# Designing a minibinder for a Pseudoalteromonas DUF7674 protein

The target is a DUF7674 domain-containing protein from Pseudoalteromonas.

Target sequence: METFSKATTHAFALGYVEQAQRYLSFMAEKLVNTEAKVIEYIDVYYVETLFWGASSHTIAVGWPLMPGSLQKLYINFHGKAPQN

Starting binder: SSKSAAEKIRELVDEALKNDDVFVIAEIAEFVEKLIFNNDIDDPDEIDEIIELLEEFLKFLNKKKDDEDEDEKEIIELTIISISIQKDYLEYIQ

Modelled complex:
């Protein structure tokens, strides 16, 4: 699942915003009405690693486009929005 | 010419299905994930083929889960979640 997280960040870095948004929309939809084990998996293996190593530009473009459910998971884990 | 992502995934799934080592099976699942997300697969027929391969892999993993001790069972459960998400993603983009 970390590969999917890296692909999302990479798509934002390359300007493939619609592709990145498709990935994020899928993951946000997957969180709805699912098991706690699956939510924890997505949180730890997808959300935790989003924007790792990303430039300030990539974060500025990508973070505002994240679904609210994924932003909440990110902030809950990291304590703040991503910064570089 | 060059192998498709589906052909590479078929080889990986076939290798996993004959393997008894849970850590090797989990590593193979990680390579399958890399092939799906690093290759921008958009051919509907190739997507259908990969979905069928992932369904075969899931059947194997669920059967394998019942035969392992607690530590190895946890690794198989994480692998099942990963492969299920990959399959659901491919169904989502169709």
């Amino acid at each position: 699942m970390e590969t999917f997280s890296k692909a999302t960040t990479h798509a934002f870095a390359l300007g493939y915003v619609e592709q990145a948004q498709r990935y994020l929309s899928f993951m946000a939809e997957k969180l709805v009405n699912t098991e706690a084990k699956v939510i924890e998996y997505i949180d730890v293996y997808y959300v935790e690693t989003l924007f790792w190593g990303a430039s300030s530009h990539t974060i500025a473009v990508g973070w505002p486009l994240m679904p609210g459910s994924l932003q909440k998971l990110y902030i809950n884990f990291h304590g703040k929005a991503p910064q570089n | 010419s060059s192998k498709s992502a589906a052909e590479k995934i078929r080889e990986l799934v076939d290798e996993a299905l004959k393997n008894d080592d849970v850590f090797v099976i989990a590593e193979i699942a990680e390579f399958v994930e890399k092939l799906i997300f690093n290759n921008d697969i958009d051919d509907p027929d190739e997507i259908d083929e990969i979905i069928e391969l992932l369904e075969e892999f899931l059947k194997f993993l669920n059967k394998k889960k019942d035969d392992e001790d607690e530590d190895e069972k946890e690794i198989i459960e994480l692998t099942i979640i990963s492969i299920s998400i990959q399959k659901d993603y491919l169904e989502y983009i169709q």

Every structure and outcome here comes from computer prediction, with no binding measured in the lab.

## Round 1: F37W and Y92P

The binder's Phe37 rests against the target's Phe4, and its Tyr92 against the target's Phe26. With both replaced, predicted affinity is lower.

Trp37 reaches the target's Thr3 as well as Phe4, but Pro92 makes no lasting contact, and binder Tyr89 loses Phe4. Proline disrupts helices and may be the costlier substitution.

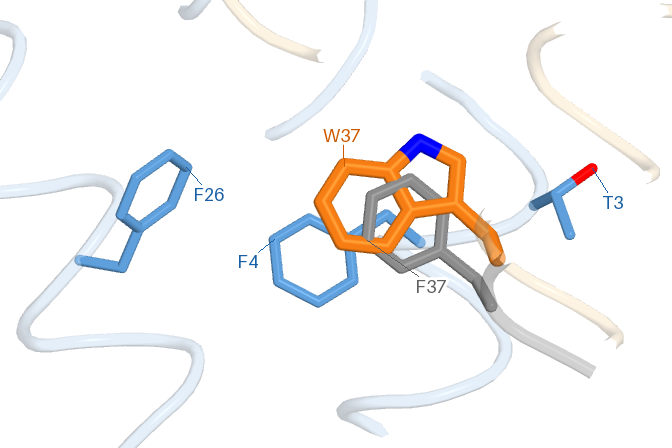
F37W near target Thr3, Phe4 and Phe26, with the old side chain in gray, the new one in orange and target residues in blue. Each close-up shows one of several predicted models, with close polar atoms joined by dashes; some don't hold up in repeat predictions, and the text doesn't count them.

## Round 2: L78W and Y89V

On the binder's fourth helix, Leu78 touches target Tyr41, while Tyr89 sits against target Phe4, Tyr23 and Phe26. Predicted affinity is much lower.

The model cannot place this binder reliably. Valine may be too small for that aromatic cluster, or tryptophan too bulky at 78.

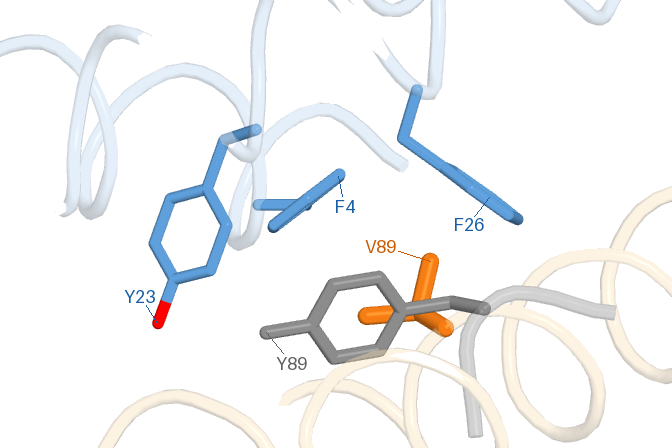
Y89V with target Phe4, Tyr23 and Phe26.

## Round 3: F37Y and I81L

Binder Phe37 contacts target Phe4, and binder Ile81 lies across target Lys37, Val38 and Tyr41. The substitutions leave predicted affinity about the same.

Tyr37 adds the target's Thr3 and Ala7, whereas Leu81 keeps only Tyr41, and binder Ser82 loses its hydrogen bond to that tyrosine. Gains and losses may cancel. The starting design remains the parent.

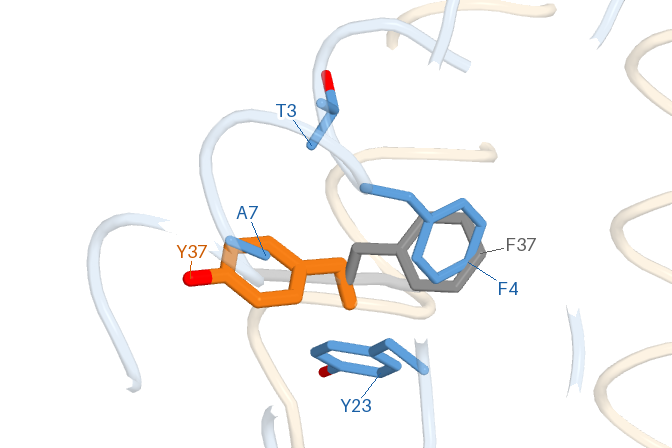
F37Y with target Thr3, Phe4, Ala7 and Tyr23.

## Round 4: D40E and Y89G

Asp40, in a binder loop, grazes target Gln19, while binder Tyr89 meets the target's aromatic cluster. This pair gives much lower predicted affinity.

No dependable binding arrangement emerges. Glycine is the likelier culprit, since it removes the whole ring and tends to loosen a helix.

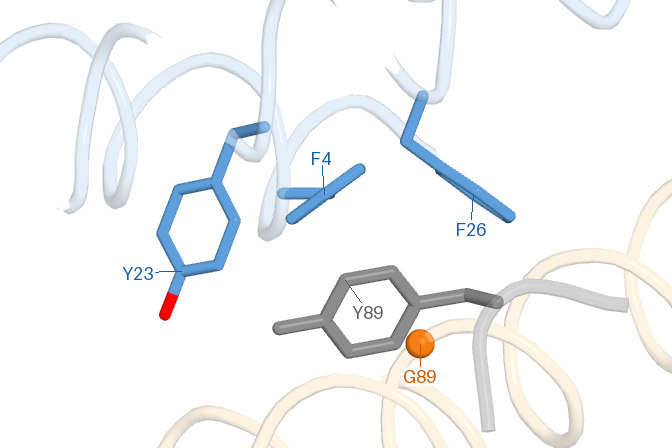
Y89G with target Phe4, Tyr23 and Phe26.

## Round 5: E33F and D88W

Binder Glu33 touches target Met1 and Thr3 and hydrogen-bonds to the Met1 backbone. Binder Asp88 leans on target Phe26 and forms a salt bridge with target Lys30. Predicted affinity is far lower.

The binder's position becomes uncertain. Neither aromatic replacement can pair with a positive charge as an acid does, so losing the salt bridge is one plausible cause.

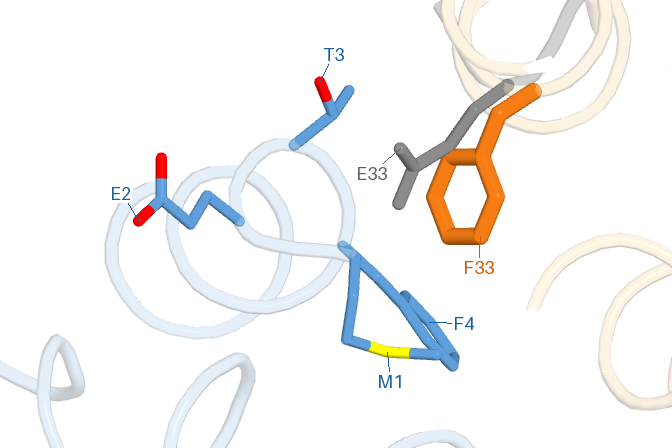
E33F with target Met1, Glu2, Thr3 and Phe4.

## Round 6: E33W and K34L

In the binder's second helix, Glu33 holds the target's Met1 backbone, and Lys34 only brushes target Thr3. Predicted affinity is essentially unchanged.

Trp33 lies against target Met1 and Phe4, and Leu34 against Thr3. Nonpolar contact may compensate for the lost hydrogen bond, so an acid at 33 is not indispensable. Neither substitution is kept.

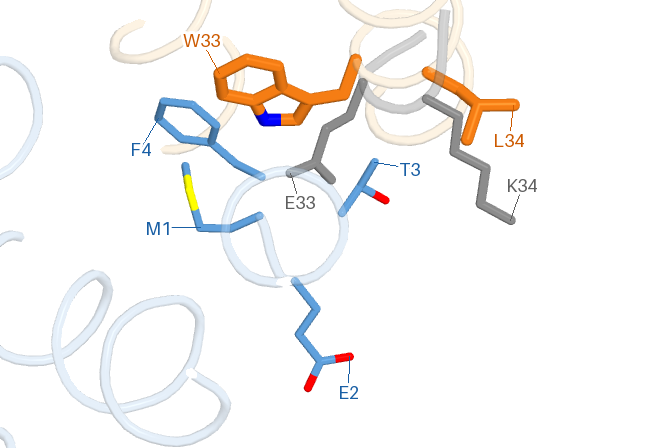
E33W and K34L with target Met1, Glu2, Thr3 and Phe4.

## Round 7: K34H and D88E

Binder Lys34 sits at the edge of target Thr3, and binder Asp88 touches target Phe26 and pairs with Lys30. Predicted affinity is higher, making this design the new parent.

His34 still only skims Thr3. The longer Glu88 keeps its predecessor's contacts and also lies along Lys30. Nearby, binder Glu33 now hydrogen-bonds to the target's Phe4 backbone, the binder's Phe37 backbone bonds to target Tyr23, and binder Leu78 reaches target Met1. The binder may be seated better overall, though neither substitution can be credited alone.

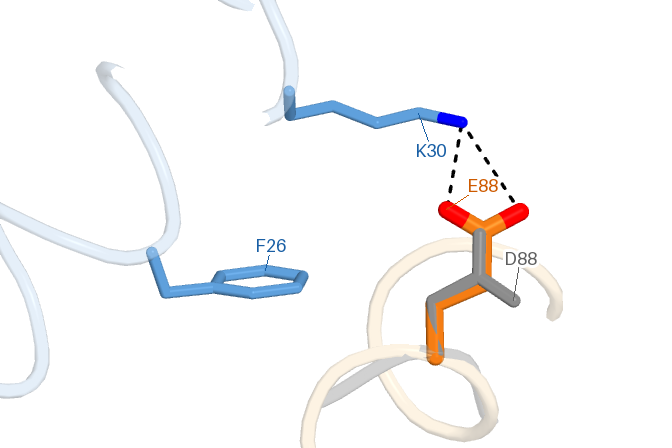
D88E with target Phe26 and Lys30.

## Round 8: E33R and E88L

The parent's Glu33 hydrogen-bonds to the target's Phe4 backbone, and its Glu88 pairs with target Lys30. Replacing them leaves predicted affinity much lower.

The model finds no convincing placement. As in round 5, both acids disappear together, and leucine cannot sustain the salt bridge.

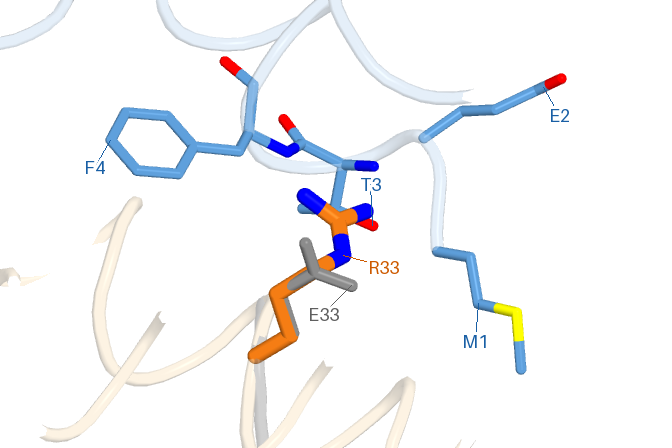
E33R, laid onto the parent's pose, with target Met1, Glu2, Thr3 and Phe4.

## Round 9: L78F and I93M

Binder Leu78 contacts target Met1, while binder Ile93 makes a glancing contact with target Arg22. The result is sharply lower predicted affinity.

Met93 stays peripheral, but Phe78 sits against target Lys37 and Tyr41 instead of Met1. The hydrogen bonds to target Phe4 and Tyr23 vanish. A larger side chain at 78 may shift the binder, which would also fit round 2.

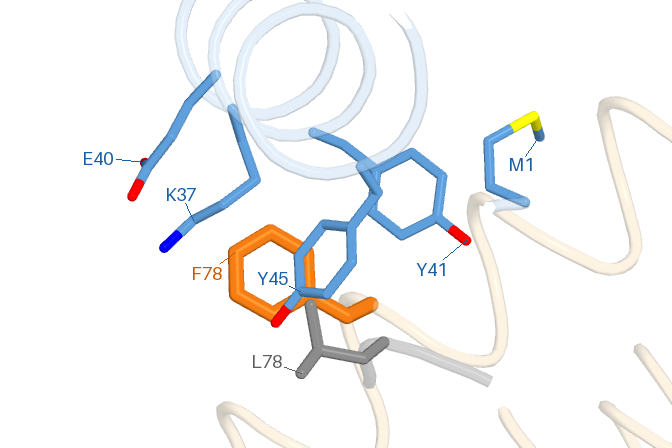
L78F with target Met1, Lys37, Glu40, Tyr41 and Tyr45.

## Round 10: E77D and Y89W

Binder Glu77 forms a salt bridge with target Lys37, and binder Tyr89 nestles against target Phe4, Tyr23 and Phe26. Predicted affinity comes out lower.

Asp77 preserves the bridge, and Trp89 keeps the aromatic contacts while adding target Arg22. Yet the hydrogen bonds to Phe4 and Tyr23 are lost. The bigger ring may touch more while fitting less well.

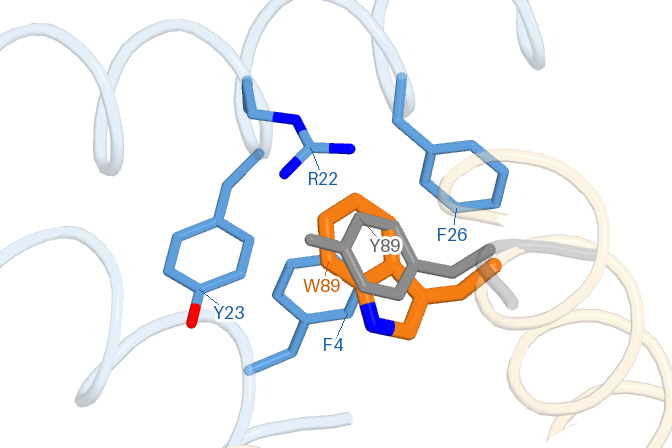
Y89W with target Phe4, Arg22, Tyr23 and Phe26.

## Round 11: E30K and Y89F

The binder's Glu30 lightly touches target Met1 and Thr3, and its Tyr89 occupies the aromatic cluster. This variant has lower predicted affinity.

The binder's new Lys30 has no stable partner. Phe89 keeps the tyrosine's neighbors, but the hydrogen bonds to target Phe4 and Tyr23 disappear. The contacts do not reveal whether the charge reversal or the missing hydroxyl is responsible.

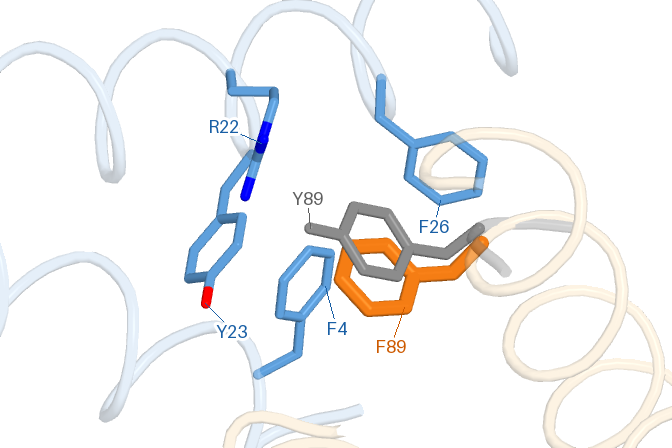
Y89F with target Phe4, Arg22, Tyr23 and Phe26.

## Round 12: D40E and Y89A

Binder Asp40 is on the fringe of target Gln19, while binder Tyr89 spans target Phe4, Tyr23 and Phe26. Predicted affinity is considerably lower.

Glu40 makes no persistent contact, and Ala89 reaches only Phe26. Together with the valine and glycine variants, this suggests that small side chains leave the cluster underfilled, although each came with another substitution.

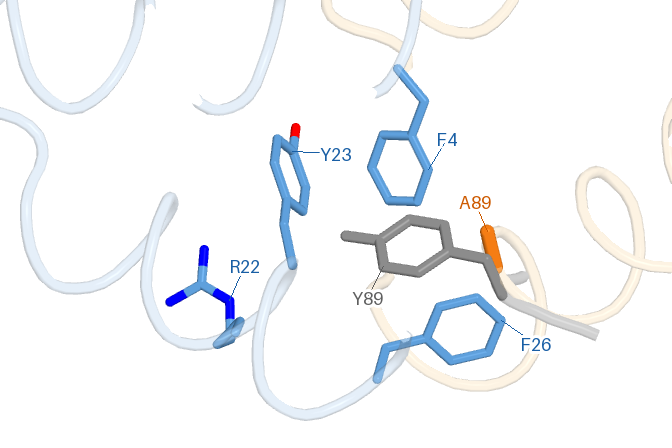
Y89A with target Phe4, Arg22, Tyr23 and Phe26.

## Round 13: E33T and Y92L

Binder Glu33 contacts target Met1, Thr3 and the Phe4 backbone. Binder Tyr92 rests on target Phe26 and hydrogen-bonds to Glu29. Here predicted affinity is much lower.

The shorter Thr33 hardly reaches the target, and Leu92 retains only Phe26. Both positions give up a hydrogen bond and some packing, and either loss could matter.

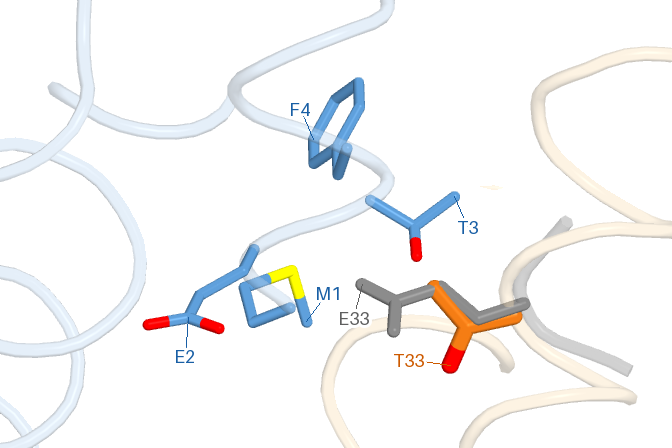
E33T with target Met1, Glu2, Thr3 and Phe4.

## Round 14: E77Q and E88D

The binder's Glu77 and Glu88 form salt bridges with target Lys37 and Lys30, respectively. Predicted affinity is lower than the parent's.

Neutral Gln77 only grazes Lys37, while Asp88 keeps its bridge but packs less against Lys30. The hydrogen bonds to target Phe4 and Tyr23 also go. Losing the charge at 77 is a plausible contributor.

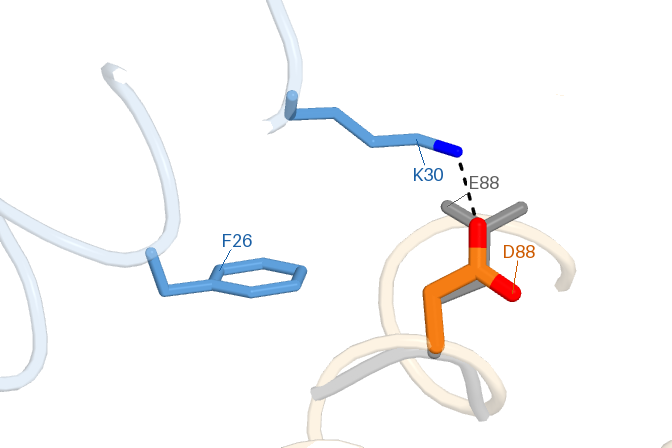
E88D with target Phe26 and Lys30.

## Round 15: F37L and I85L

Binder Phe37 contacts target Phe4 and Tyr23, and binder Ile85 touches target Phe4, Phe26 and Tyr41. Predicted affinity is much higher, and this design becomes the parent.

Leu37 fits against target Glu2, Thr3, Phe4 and Tyr23. Leu85 keeps Phe26 and Tyr41 but trades Phe4 for target Lys30. Binder Glu33 now leans on Phe4, and binder Ile93 on target Arg22. A smaller side chain at 37 may let the surfaces settle together, and leucine suits a helix, but the substitutions' individual shares are unknown.

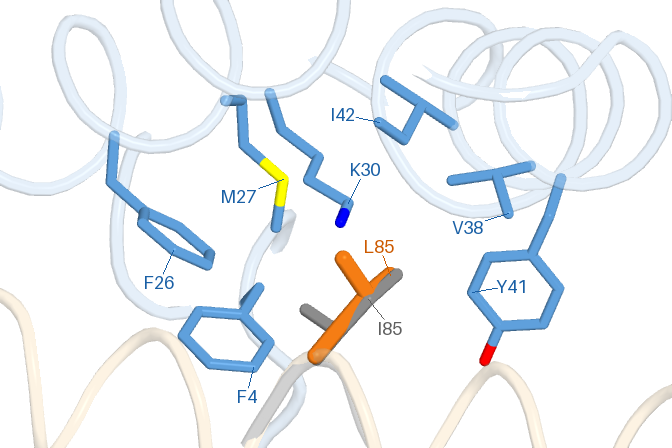
I85L with target Phe4, Phe26, Met27, Lys30, Val38, Tyr41 and Ile42.

## Round 16: H34V and E88D

In this parent, His34 touches target Met1 and Glu2 and hydrogen-bonds to the Glu2 backbone, while Glu88 pairs with target Lys30. Predicted affinity hardly moves.

Val34 only brushes target Thr3, and Asp88 keeps the salt bridge. New hydrogen bonds, from binder Glu33 to Thr3 and binder Ser82 to target Tyr41, may offset the loss. The parent stays.

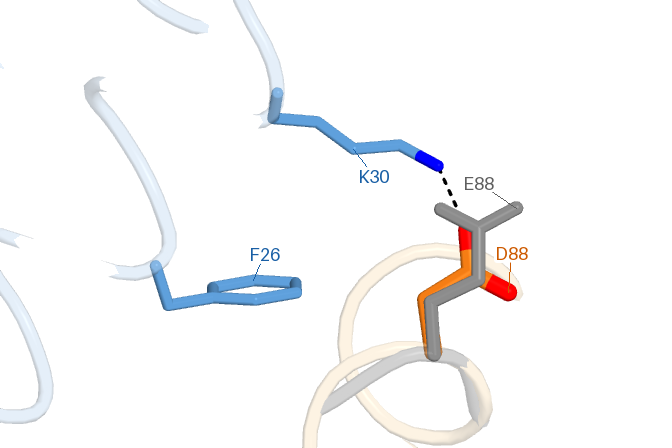
E88D with target Phe26 and Lys30.

## Round 17: L37V and L85I

Binder Leu37 covers target Glu2, Thr3, Phe4 and Tyr23, and binder Leu85 meets target Phe26, Lys30 and Tyr41. Predicted affinity is similar, so the parent is retained.

Val37 gives up Glu2 but hydrogen-bonds through its backbone to Tyr23, and Ile85 loses Lys30. Since restoring isoleucine has no evident cost here, the gain in round 15 probably owes more to replacing Phe37 with a smaller aliphatic residue.

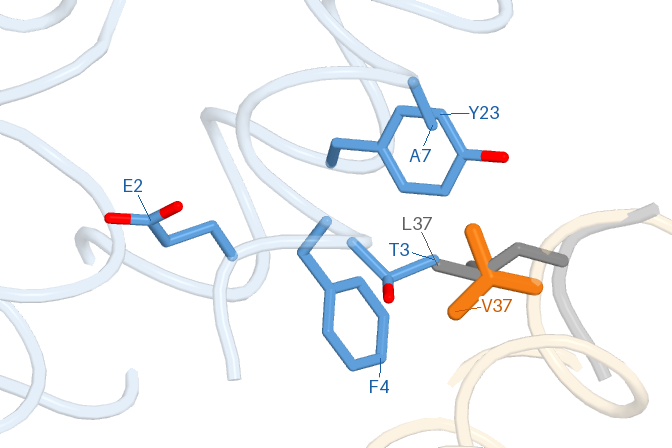
L37V with target Glu2, Thr3, Phe4, Ala7 and Tyr23.

## Round 18: D40N and E88D

Binder Asp40 now has no regular contact with the target, while binder Glu88 touches target Phe26 and Lys30. There is no clear change in predicted affinity.

Asn40 is equally uninvolved, and Asp88 maintains the salt bridge. Charge seems to matter more than length at 88. Neither substitution is carried forward.

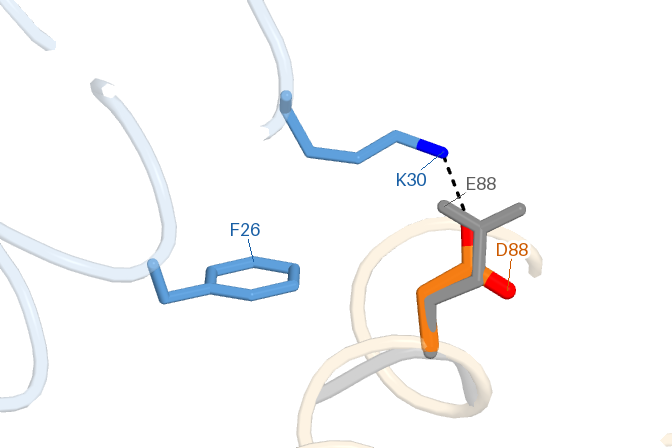
E88D with target Phe26 and Lys30.

## Round 19: S82G and E88D

Binder Ser82 sits against target Tyr41, and binder Glu88 is paired with target Lys30. Predicted affinity stays level, and the parent stands.

Gly82 scarcely contacts Tyr41, while Asp88 again holds the bridge. Binder Leu78 gains target Tyr45, and binder Gln86 gains target Phe4. The serine appears dispensable in this setting.

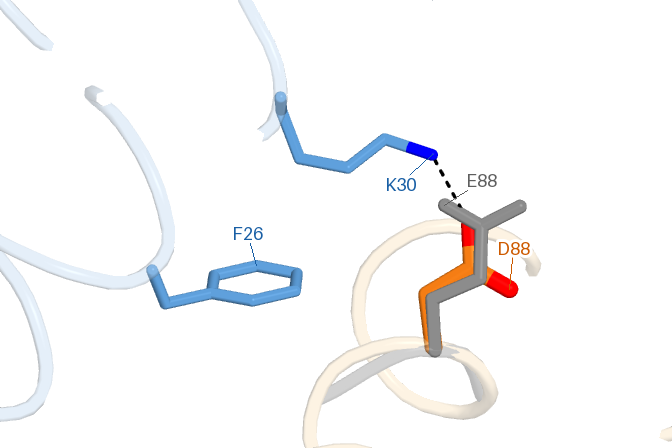
E88D with target Phe26 and Lys30.

## What this target wants

The best design comes from round 15 and carries K34H, F37L, I85L and D88E. Its predicted affinity is much higher than the starting binder's, and its interface is modelled with confidence.

Final binder: SSKSAAEKIRELVDEALKNDDVFVIAEIAEFVEHLILNNDIDDPDEIDEIIELLEEFLKFLNKKKDDEDEDEKEIIELTIISISLQKEYLEYIQ

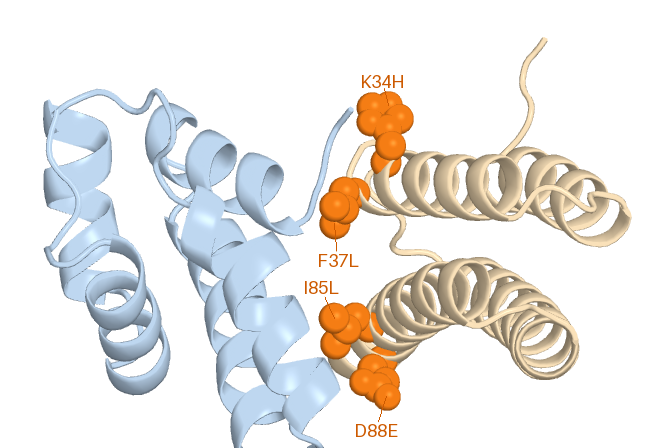
The final complex, with the target in pale blue, the binder in pale orange and side chains that differ from the start as orange spheres.

On the binder's fourth helix, the predictions favor Tyr89 against the target's Phe4, Tyr23 and Phe26, with Tyr92 also covering Phe26. They favor aliphatic residues at binder positions 81 and 85 against target Tyr41, and acids at 77 and 88 facing target Lys37 and Lys30. In the final background, either acid serves at 88.

On the second helix, they favor leucine or valine at binder position 37, against target Thr3, Phe4 and Tyr23. Binder Glu33 suits the start of the target chain, though tryptophan is tolerated in one pairing. Binder positions 34, 40 and 82 appear more forgiving.

Because substitutions come in pairs, the warnings are inferences. The predictions argue against small residues at binder position 89, bulky aromatics at 78, proline or leucine at 92, threonine at 33, and removing the acids that face the target's lysines.